# Fitting an antibody to an NTF2-related export protein

How does one binder satisfy a surface that is oily in one place and charged in the next? This site on a plant NTF2-related export protein posed that problem. Its helices offered leucines and aromatic rings to bury, but close by lay acids, amides and backbone groups that would need new partners if stripped of water.

The target sequence was: MGLGEWGKRGRGREEMEEQVEGLGRAFVDHYYYLFDNDRSSLPSLYHSTSMLTFEGHKVQGVDEISQKLNLLPFDQCQHVISTIDSQPSSFTGGIMVFVSGSLKLPGEEHQLRFSQMFHLVPSSEGSFFVQNDIFRLNYG

The starting antibody Fv was: VH: EVQLQQSGPELVKPGASVKMSCKASGYTFTKYLMHWNKQSHGKSLEWIGYIKPATDATGYNHKFKGKATLTVDKSSSTAYMDVRTLTSEDSAVYYCGRWSSSGLDYWGQGTTLTVSS VL: DVLMTQTPLSLPVSLGDQASISCRSSQTPLLRWLSNLLEWYLQKPGQSPKLLIYKVSNRASGVPDRFSGSGSGTDFTLKISRVEAEDLGVYYCFQGAAPQSTFGGGTKLEIK

Backbone model:
């Protein structure tokens, strides 16, 4: 059940754009809820072909991604989302999601700014997984 | 031993506010979310929202946004819920619950709120 | 909003029977992890709810192995292999994906 199949219904472009925006927002809400509160559940969102780039350092596959995420010094962090942009990726039937916001850490007065890009791709069973993930802290 | 001890029953008039408490013991308060749930007499549970003690972040069921306010006092390991502009529909038992990746594994005993004209 | 529909609303049993309770989500599982955050709770009369099952099929600490959870997508089931008197009460399913967390309407397990 890729976006290509869904985008062929009804009024076409406007309906597909609304579905893509809705899915992107739902993904962002749940991704960061898990990151901030149940980070050990995040690896299940990825695939063996997935790649994460964190501040320029690349890892691939669920095991390496899991290890990277669990070692991040973001215990008890809170993402505060400012913007979400979502686009269909018609070649893959997926969704590109670009996020900007800030990261609040316990005991820190200043929040860190960040940007993150996700490429969500449909599985053979029709649900989406994270194929690509790029995270950057935005230094001032 | 993990325990969540909630404040005692409340009988209040319509239009008032009430603030109830949930005191946690037996674990590191800032490592878990605290969730709140409502159960009107003879009815299903309704999820109200959560608070993250480490950061004061909250998330609410839209039905309760503006109605319930969740706060914590980290020094006393206590979560609070303030329910405002009370009506008879707010009469219920209110539960706090500790959340982890294994669900709401410990619940308070409940606080009964009766709103009577 | 996600709607969780439980069936049946009331399930009369004899002690020692098998029991099966269904929970259906109104939301299509477009995101893999939504279907994985399903929990089951038992509320005995006069008591707070207690967690039985988390993440579809994992029994919580201290829960007897006569309880089992299963399901995927939008359809989930709680089974009790041999009902005992302490199993009577109201069972709730719960979609744990905050901020859209939602309880089902409940299923009362009671003696015939």
């Amino acid at each position: 059940m890729g976006l290509g199949e869904w985008g062929k219904r009804g009024r076409g472009r406007e309906e597909m754009e609304e579905q893509v925006e809705g899915l992107g927002r739902a993904f962002v809400d749940h991704y960061y809820y898990l990151f901030d509160n149940d980070r050990s559940s995040l690896p299940s969102l990825y695939h063996s072909t997935s790649m994460l780039t964190f501040e320029g350092h690349k890892v691939q596959g669920v095991d390496e991604i899991s290890q990277k995420l669990n070692l991040l010094p973001f215990d008890q962090c809170q993402h505060v989302i400012s913007t979400i942009d979502s686009q269909p990726s018609s070649f893959t039937g997926g969704i590109m999601v670009f996020v900007s916001g800030s990261l609040k850490l316990p005991g820190e007065e200043h929040q860190l700014r960040f940007s993150q890009m996700f490429h969500l791709v449909p599985s053979s069973e029709g649900s989406f997984f994270v194929q690509n993930d790029i995270f950057r802290l935005n230094y001032g | 031993e993990v325990q969540l001890q909630q404040s005692g029953p409340e009988l209040v008039k319509p239009g008032a506010s009430v603030k109830m408490s949930c005191k946690a013991s037996g674990y590191t308060f800032t490592k878990y979310l605290m969730h709140w749930n409502k159960q009107s007499h003879g009815k299903s549970l309704e999820w109200i929202g959560y608070i993250k003690p480490a950061t004061d972040a909250t998330g609410y069921n839209h039905k309760f946004k503006g109605k319930a306010t969740l706060t914590v006092d980290k020094s006393s390991s206590t979560a609070y819920m303030d329910v405002r502009t009370l009506t008879s529909e707010d009469s219920a038992v209110y539960y706090c619950g500790r959340w982890s990746s294994s669900g709401l594994d410990y619940w308070g005993q409940g606080t009964t709120l009766t709103v009577s004209s | 909003d996600v709607l969780m529909t439980q069936t049946p609303l009331s399930l009369p049993v004899s002690l020692g029977d098998q029991a099966s309770i269904s929970c259906r989500s109104s939301q299509t599982p477009l995101l893999r992890w939504l279907s994985n955050l399903l929990e089951w709770y038992l509320q005995k009369p006069g008591q707070s709810p207690k967690l039985l099952i988390y993440k579809v099929s994992n029994r919580a600490s201290g829960v007897p192995d006569r309880f089992s959870g299963s399901g995927s997508g939008t359809d989930f089931t709680l089974k009790i292999s041999r009902v005992e008197a302490e199993d009577l009460g109201v069972y709730y399913c719960f979609q744990g994906a905050a901020p859209q967390s939602t309880f089902g309407g409940g299923t009362k397990l009671e003696i015939k």

Every structure here was computed, and every outcome came from a model's assessment of the interface, not from measurement. Numbering is sequential along each chain, and binder residues are marked VH or VL.

## The VH loops and the polar patch

In the starting model, our first incumbent, VH Leu33, Tyr50 and Trp99 gathered around target Tyr33. The CDR-L1 loop lay along the target's helices, and VL Lys55 formed a salt bridge with target Asp38.

The first candidate changed VH Tyr50 to Ser, VH Lys52 to Arg and VL Leu34 to Phe, and predicted binding was far weaker. The lysine had hydrogen-bonded to target Asn37 and to the backbone of target Asp36 and Cys77. Arginine kept the charge, but its broad tip may not have fitted where a compact amine did. With no reliable pose for the new complex, the other changes remained equally suspect.

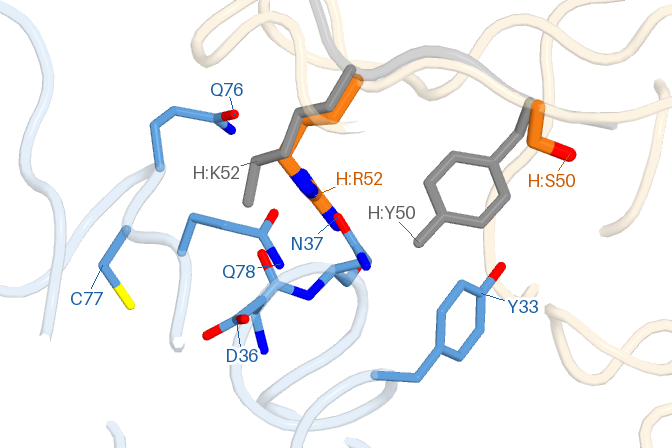
VH Lys52 to Arg and Tyr50 to Ser are laid onto the earlier pose, with old side chains gray, new ones orange, and target residues, including Tyr33, Asp36 and Asn37, blue. In every panel, a dashed line is a polar contact in that particular model; the text goes by what most predictions agree on, which may be fewer bonds.

Changing VH Leu33 to Gln and VH Trp99 to Phe came out far behind in the prediction. Both original residues had rested against target Tyr33 and Asn37. The model could not place this candidate with confidence, but a polar amide and a smaller ring plausibly gave the target's tyrosine poorer cover.

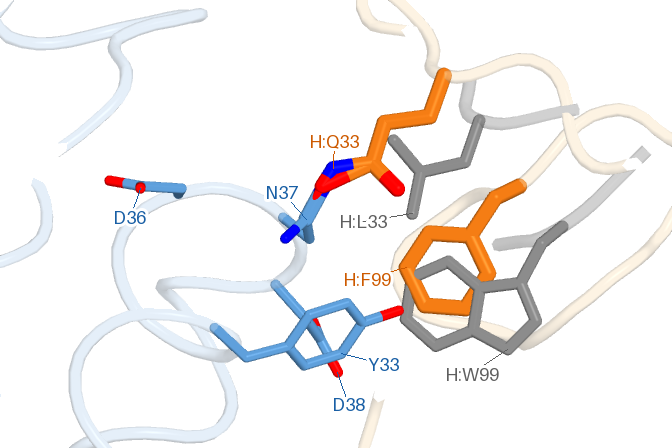
VH Leu33 to Gln and Trp99 to Phe appear with target Tyr33, Asn37 and Asp38.

With VH Lys52 to Tyr, VL Trp33 to Leu and VL Ala97 to Leu, predicted binding was much weaker. The tryptophan had spanned target Phe27, His30, Leu34 and Leu45, while the alanine had only grazed target His30. Both the polar patch and the oily one may have been disturbed, though the resulting pose was too uncertain to tell.

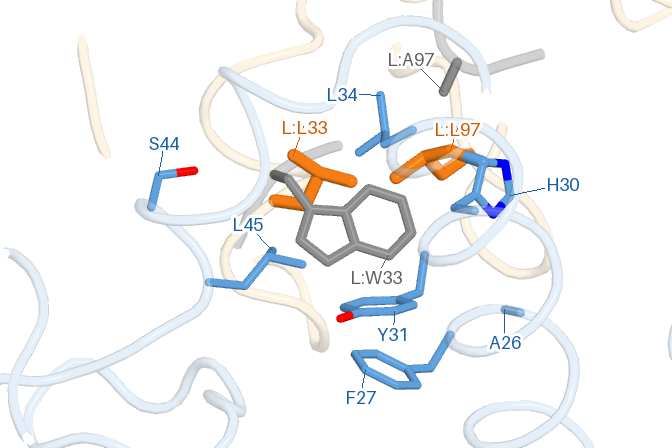
VL Trp33 to Leu and Ala97 to Leu are shown near target Phe27, His30, Leu34 and Leu45.

VH Thr30 to Tyr with VH Leu33 to Val fell far behind in the prediction. The threonine had hardly reached target Gln76, so it had little contact to lose. No dependable structure emerged, but valine may have been too short to meet target Tyr33 and Asn37, or the new tyrosine too bulky.

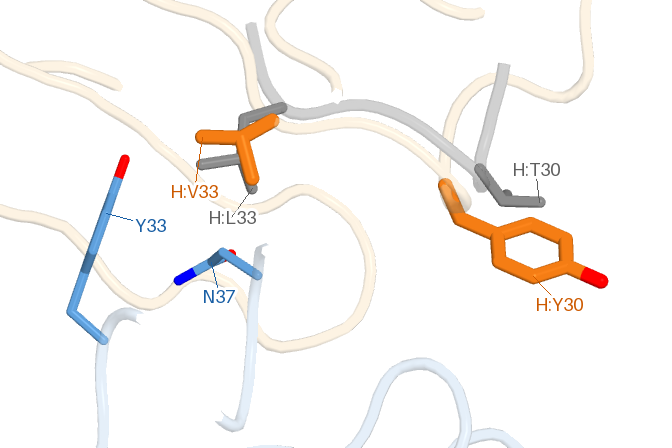
VH Leu33 to Val and Thr30 to Tyr are drawn with target Tyr33 and Asn37.

Next came VH Tyr50 to Gly and VH Lys52 to Ile, with far weaker predicted binding. Glycine removed the ring that had met target Tyr33, and isoleucine's side chain could donate no hydrogen bonds. Either loss could explain why the model found no convincing arrangement.

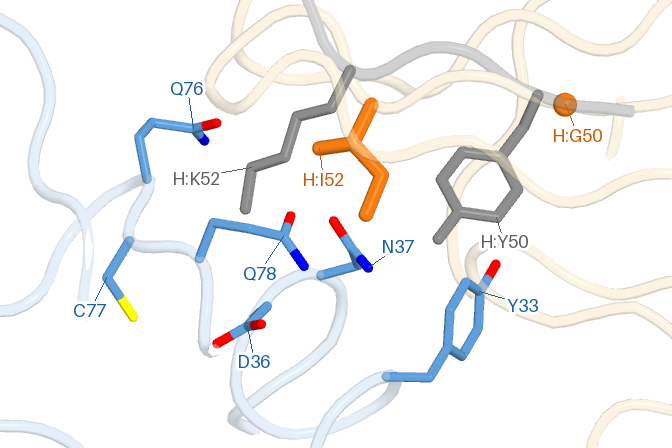
VH Lys52 to Ile and Tyr50 to Gly are overlaid on the earlier pose beside target Tyr33, Asn37 and Cys77.

The pairing of VH Thr30 to Ile and VH Lys52 to Tyr finished far behind in the prediction. Tyrosine can donate a hydrogen bond, but one neutral hydroxyl probably could not serve the several acceptors that had surrounded the lysine. The candidate's own contacts were unresolved.

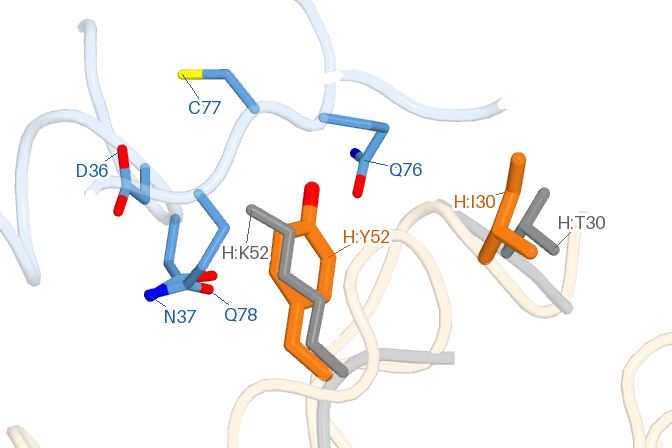
VH Lys52 to Tyr and Thr30 to Ile are set on the earlier pose near target Asp36, Asn37 and Gln76.

When VH Lys52 to Tyr was combined with VL Leu31 to Val, predicted binding was again far weaker. The leucine had touched target Leu23, Ala26 and Phe27, and the new complex had no trustworthy pose. Arginine, isoleucine and tyrosine at VH position 52 had now all accompanied large losses. That pointed to the lysine, although it was never changed alone.

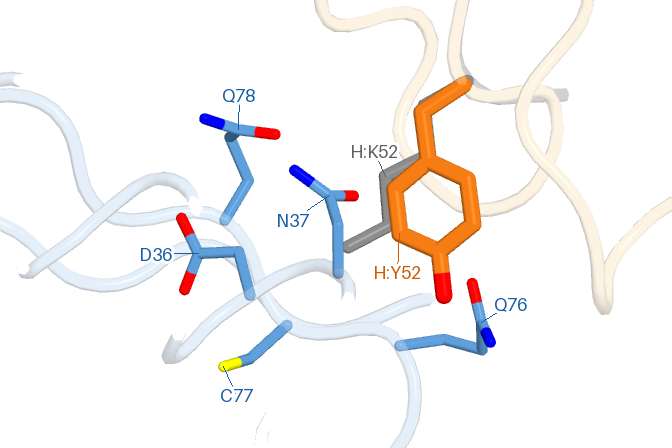
VH Lys52 to Tyr is superimposed on the earlier pose with target Asp36, Asn37 and Cys77.

## The VL loops along the helices

VH Ala57 to Gly with VL Trp33 to Tyr came out ahead of the starting design in the prediction. The tyrosine left the tryptophan's largely hydrophobic patch for target Ser41 and Ser44, polar neighbours that may have suited it. Nearby, VL Leu30 gained packing against target Ala26 and Phe128, and VL Pro29 gained a backbone hydrogen bond with target Ser127. The glycine merely brushed target Gln78. A better-seated CDR-L1 was one possible explanation, and both changes passed into the new incumbent.

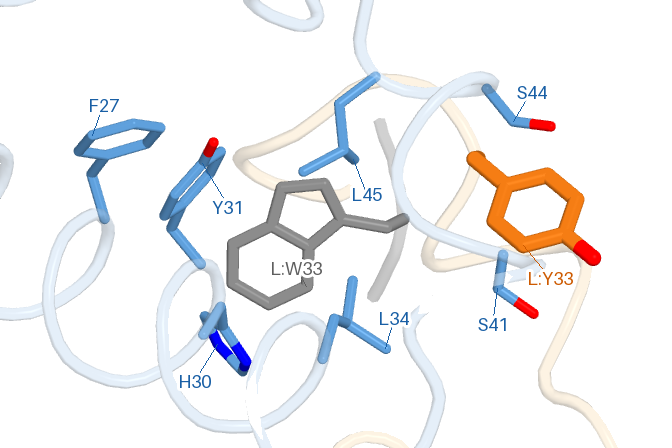
VL Trp33 to Tyr is shown among target Phe27, His30, Ser41 and Ser44.

Changing VL Arg32 to Phe and VL Tyr33 to Glu left predicted binding about the same. The arginine's backbone hydrogen bond with target Phe128 disappeared, and the glutamate scarcely reached target Ser44. Elsewhere, VH Thr55 lost a backbone bond to target Lys104, while VH Ser101 gained contact with target Asp38. These VL positions seemed tolerant of very different chemistry, and the incumbent stayed.

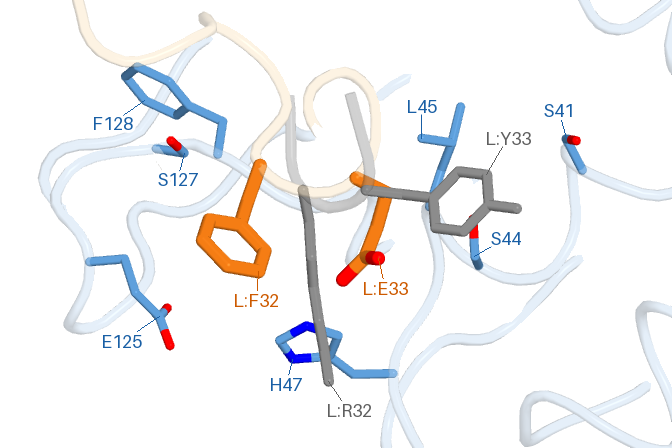
VL Arg32 to Phe and Tyr33 to Glu appear with target Ser44, Ser127 and Phe128.

With VH Lys31 to Ser and VL Pro99 to Ser, predicted binding grew stronger. The proline had simply leaned on target Asp29, whereas serine hydrogen-bonded to it through both backbone and side chain. Serine offers an NH and a hydroxyl, both good partners for an acid and both absent from proline. VH position 31 only skimmed target Gln76 either way, so the VL change was the likelier cause. Both were carried forward.

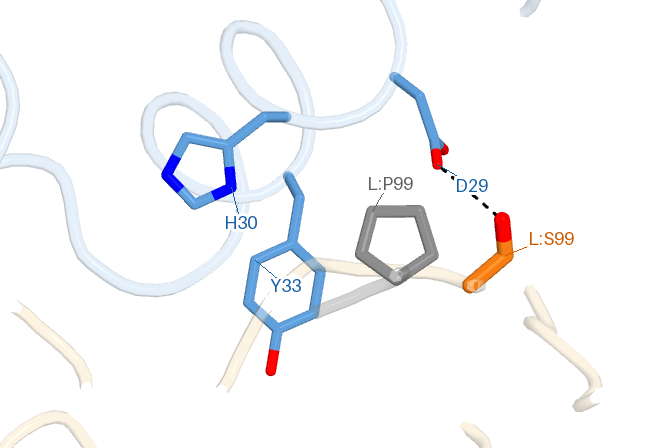
VL Pro99 to Ser is drawn beside target Asp29, His30 and Tyr33.

## Around target Tyr33 and Gln78

A candidate bearing VH Thr30 to Ala, VH Tyr50 to Ile and VL Ala98 to Asn landed far behind the incumbent in the prediction. VL Ala98 had nestled against target Asp29 and Tyr33, where asparagine may have lacked room. The aromatic ring at VH position 50 was also gone, and the pose was too doubtful to separate these effects.

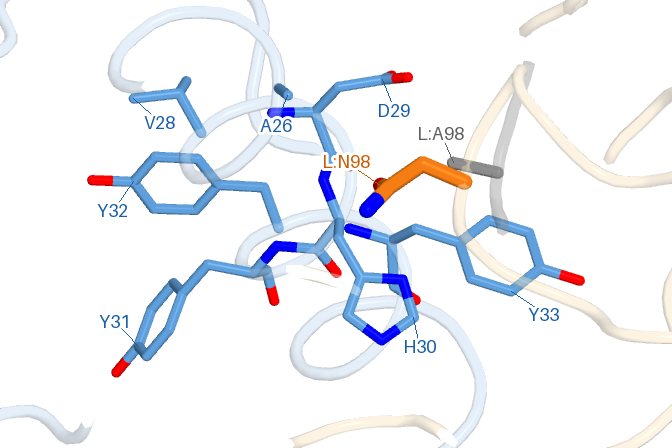
VL Ala98 to Asn is laid onto the earlier pose near target Asp29, His30 and Tyr33.

VH Leu33 to Tyr and VL Leu34 to Ser made predicted binding much weaker. The new tyrosine hydrogen-bonded to target Asp36 and Asn37. However, VH Lys52 lost its bonds to target Asn37, Gln76 and the Asp36 backbone, despite gaining a salt bridge to that aspartate. The serine also gave up the leucine's contact with target His30. The tyrosine may have competed for the lysine's partners, a reminder to weigh new bonds against those they displace.

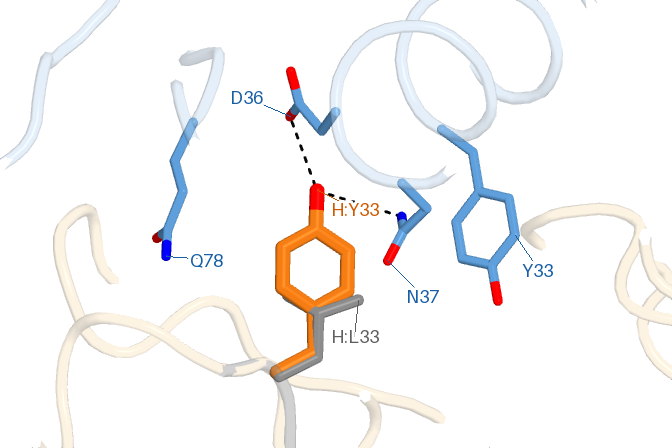
VH Leu33 to Tyr is shown with target Tyr33, Asp36, Asn37 and Gln78, the old binder laid onto the new pose.

VH Thr55 to Ala with VH Thr58 to Ser came out behind in the prediction. Alanine still touched target Gln78 but lacked the threonine's hydrogen bond to it, and the backbone bond to target Lys104 went too. VH position 58 lost only a faint contact. Neighbouring VH Lys52 and Gly57 also shed hydrogen bonds, suggesting that CDR-H2 had loosened.

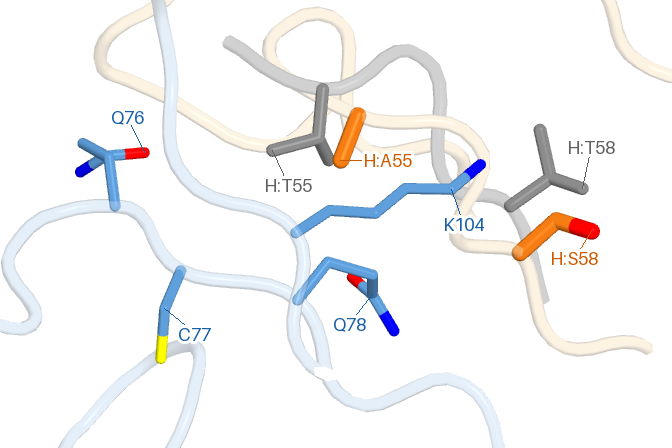
VH Thr55 to Ala and Thr58 to Ser appear beside target Gln76, Gln78 and Lys104.

## CDR-L1 and CDR-L3 near target His30

Predicted binding was stronger after VH Ser31 went back to Lys, VL Leu34 to Pro and VL Gly96 to Pro. The glycine had just grazed target His30, but VL Pro96 sat against target Tyr33. VL Pro34 kept no lasting target contact. VH His35 gained a hydrogen bond to target Tyr33, and VH Tyr50 one to target Gln78, although other CDR-H2 bonds were lost. Proline may have helped by adding nonpolar surface and stiffening the loops. All three changes entered the incumbent, their separate shares unknown.

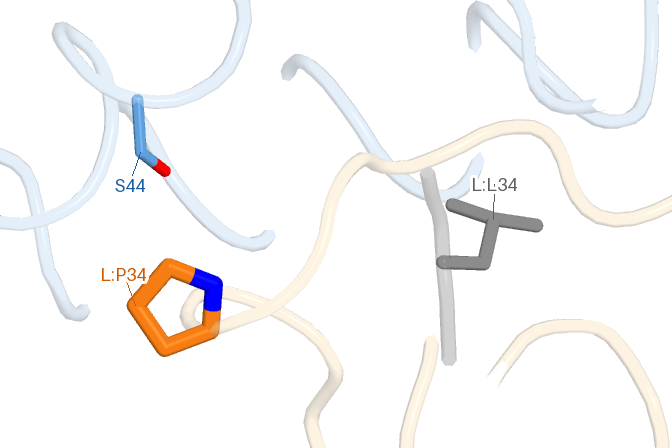
VL Leu34 to Pro is drawn with target Ser44, the old binder overlaid on the new pose.

VH Ser101 to Asp, VL Leu30 to Phe and VL Leu31 to Thr came out roughly level in the prediction. The phenylalanine kept the leucine's contacts with target Ala26 and Phe27 and spread to target Leu23, His30 and Phe128, while the threonine still met target Leu45. The aspartate, though, put a negative charge beside target Asp38. Repulsion may have cancelled the extra packing, and the incumbent was retained.

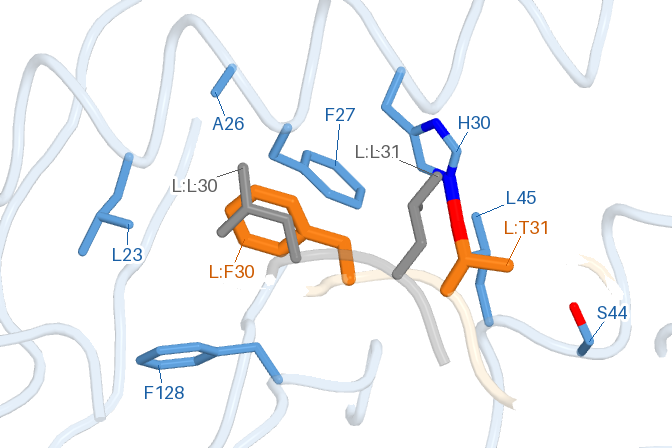
VL Leu30 to Phe and Leu31 to Thr are shown among target Leu23, Phe27, His30, Leu45 and Phe128.

Returning VL Pro96 to Gly and VL Ser99 to Pro gave far weaker predicted binding. Contact between VL position 96 and target Tyr33 faded, and the serine's hydrogen bonds to target Asp29 vanished. Across the interface, VH Tyr50 and Lys52 lost bonds to target Gln78 and Cys77, respectively. The two CDR-L3 residues therefore mattered as a pair, perhaps by helping to seat VH as well.

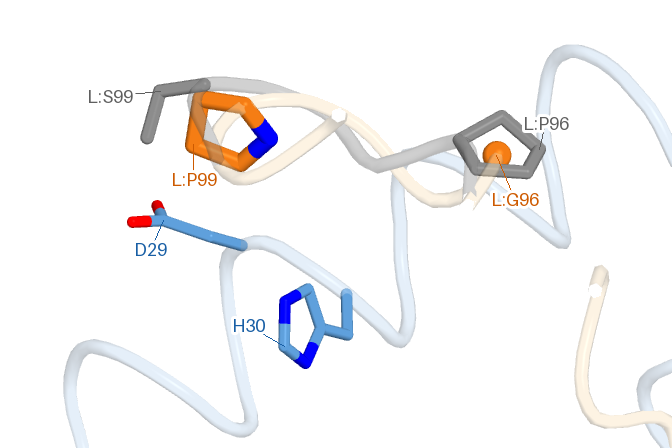
VL Ser99 to Pro and Pro96 to Gly appear with target Asp29 and His30, the old binder set on the new pose.

## The interface as a whole

The best design carried VH Ala57 to Gly, along with VL Trp33 to Tyr, Leu34 to Pro, Gly96 to Pro and Pro99 to Ser. Its interface was modelled with confidence, and its predicted binding was far stronger than at the start.

Its sequence was: VH: EVQLQQSGPELVKPGASVKMSCKASGYTFTKYLMHWNKQSHGKSLEWIGYIKPATDGTGYNHKFKGKATLTVDKSSSTAYMDVRTLTSEDSAVYYCGRWSSSGLDYWGQGTTLTVSS VL: DVLMTQTPLSLPVSLGDQASISCRSSQTPLLRYPSNLLEWYLQKPGQSPKLLIYKVSNRASGVPDRFSGSGSGTDFTLKISRVEAEDLGVYYCFQPAASQSTFGGGTKLEIK

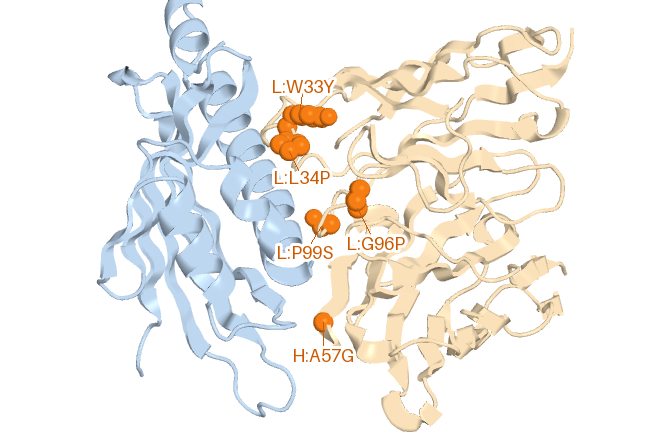
The whole final complex shows the target in pale blue, the binder in pale orange, and side chains that differ from the start as orange spheres.

What, then, did this target want? The predictions favored snug packing around target Tyr33 from VH Leu33, Tyr50 and Trp99 and from VL Pro96 and Ala98. They also favored well-placed hydrogen-bond donors on either side: VH Lys52 for target Asn37 and the nearby backbone, and VL Ser99 for target Asp29. VH Thr55 appeared to suit target Gln78. VL Lys55 kept its salt bridge to target Asp38 but was never varied.

CDR-L1 seemed more forgiving, with leucine or phenylalanine at VL position 30 covering target Ala26 and Phe27. Because changes always came in groups, these single-position preferences remained inferences. On balance, the predictions argued against replacing VH Lys52, removing the ring of VH Tyr50, altering the size or polarity of VH Leu33, putting proline at VL position 99 and, more tentatively, placing an acid beside target Asp38.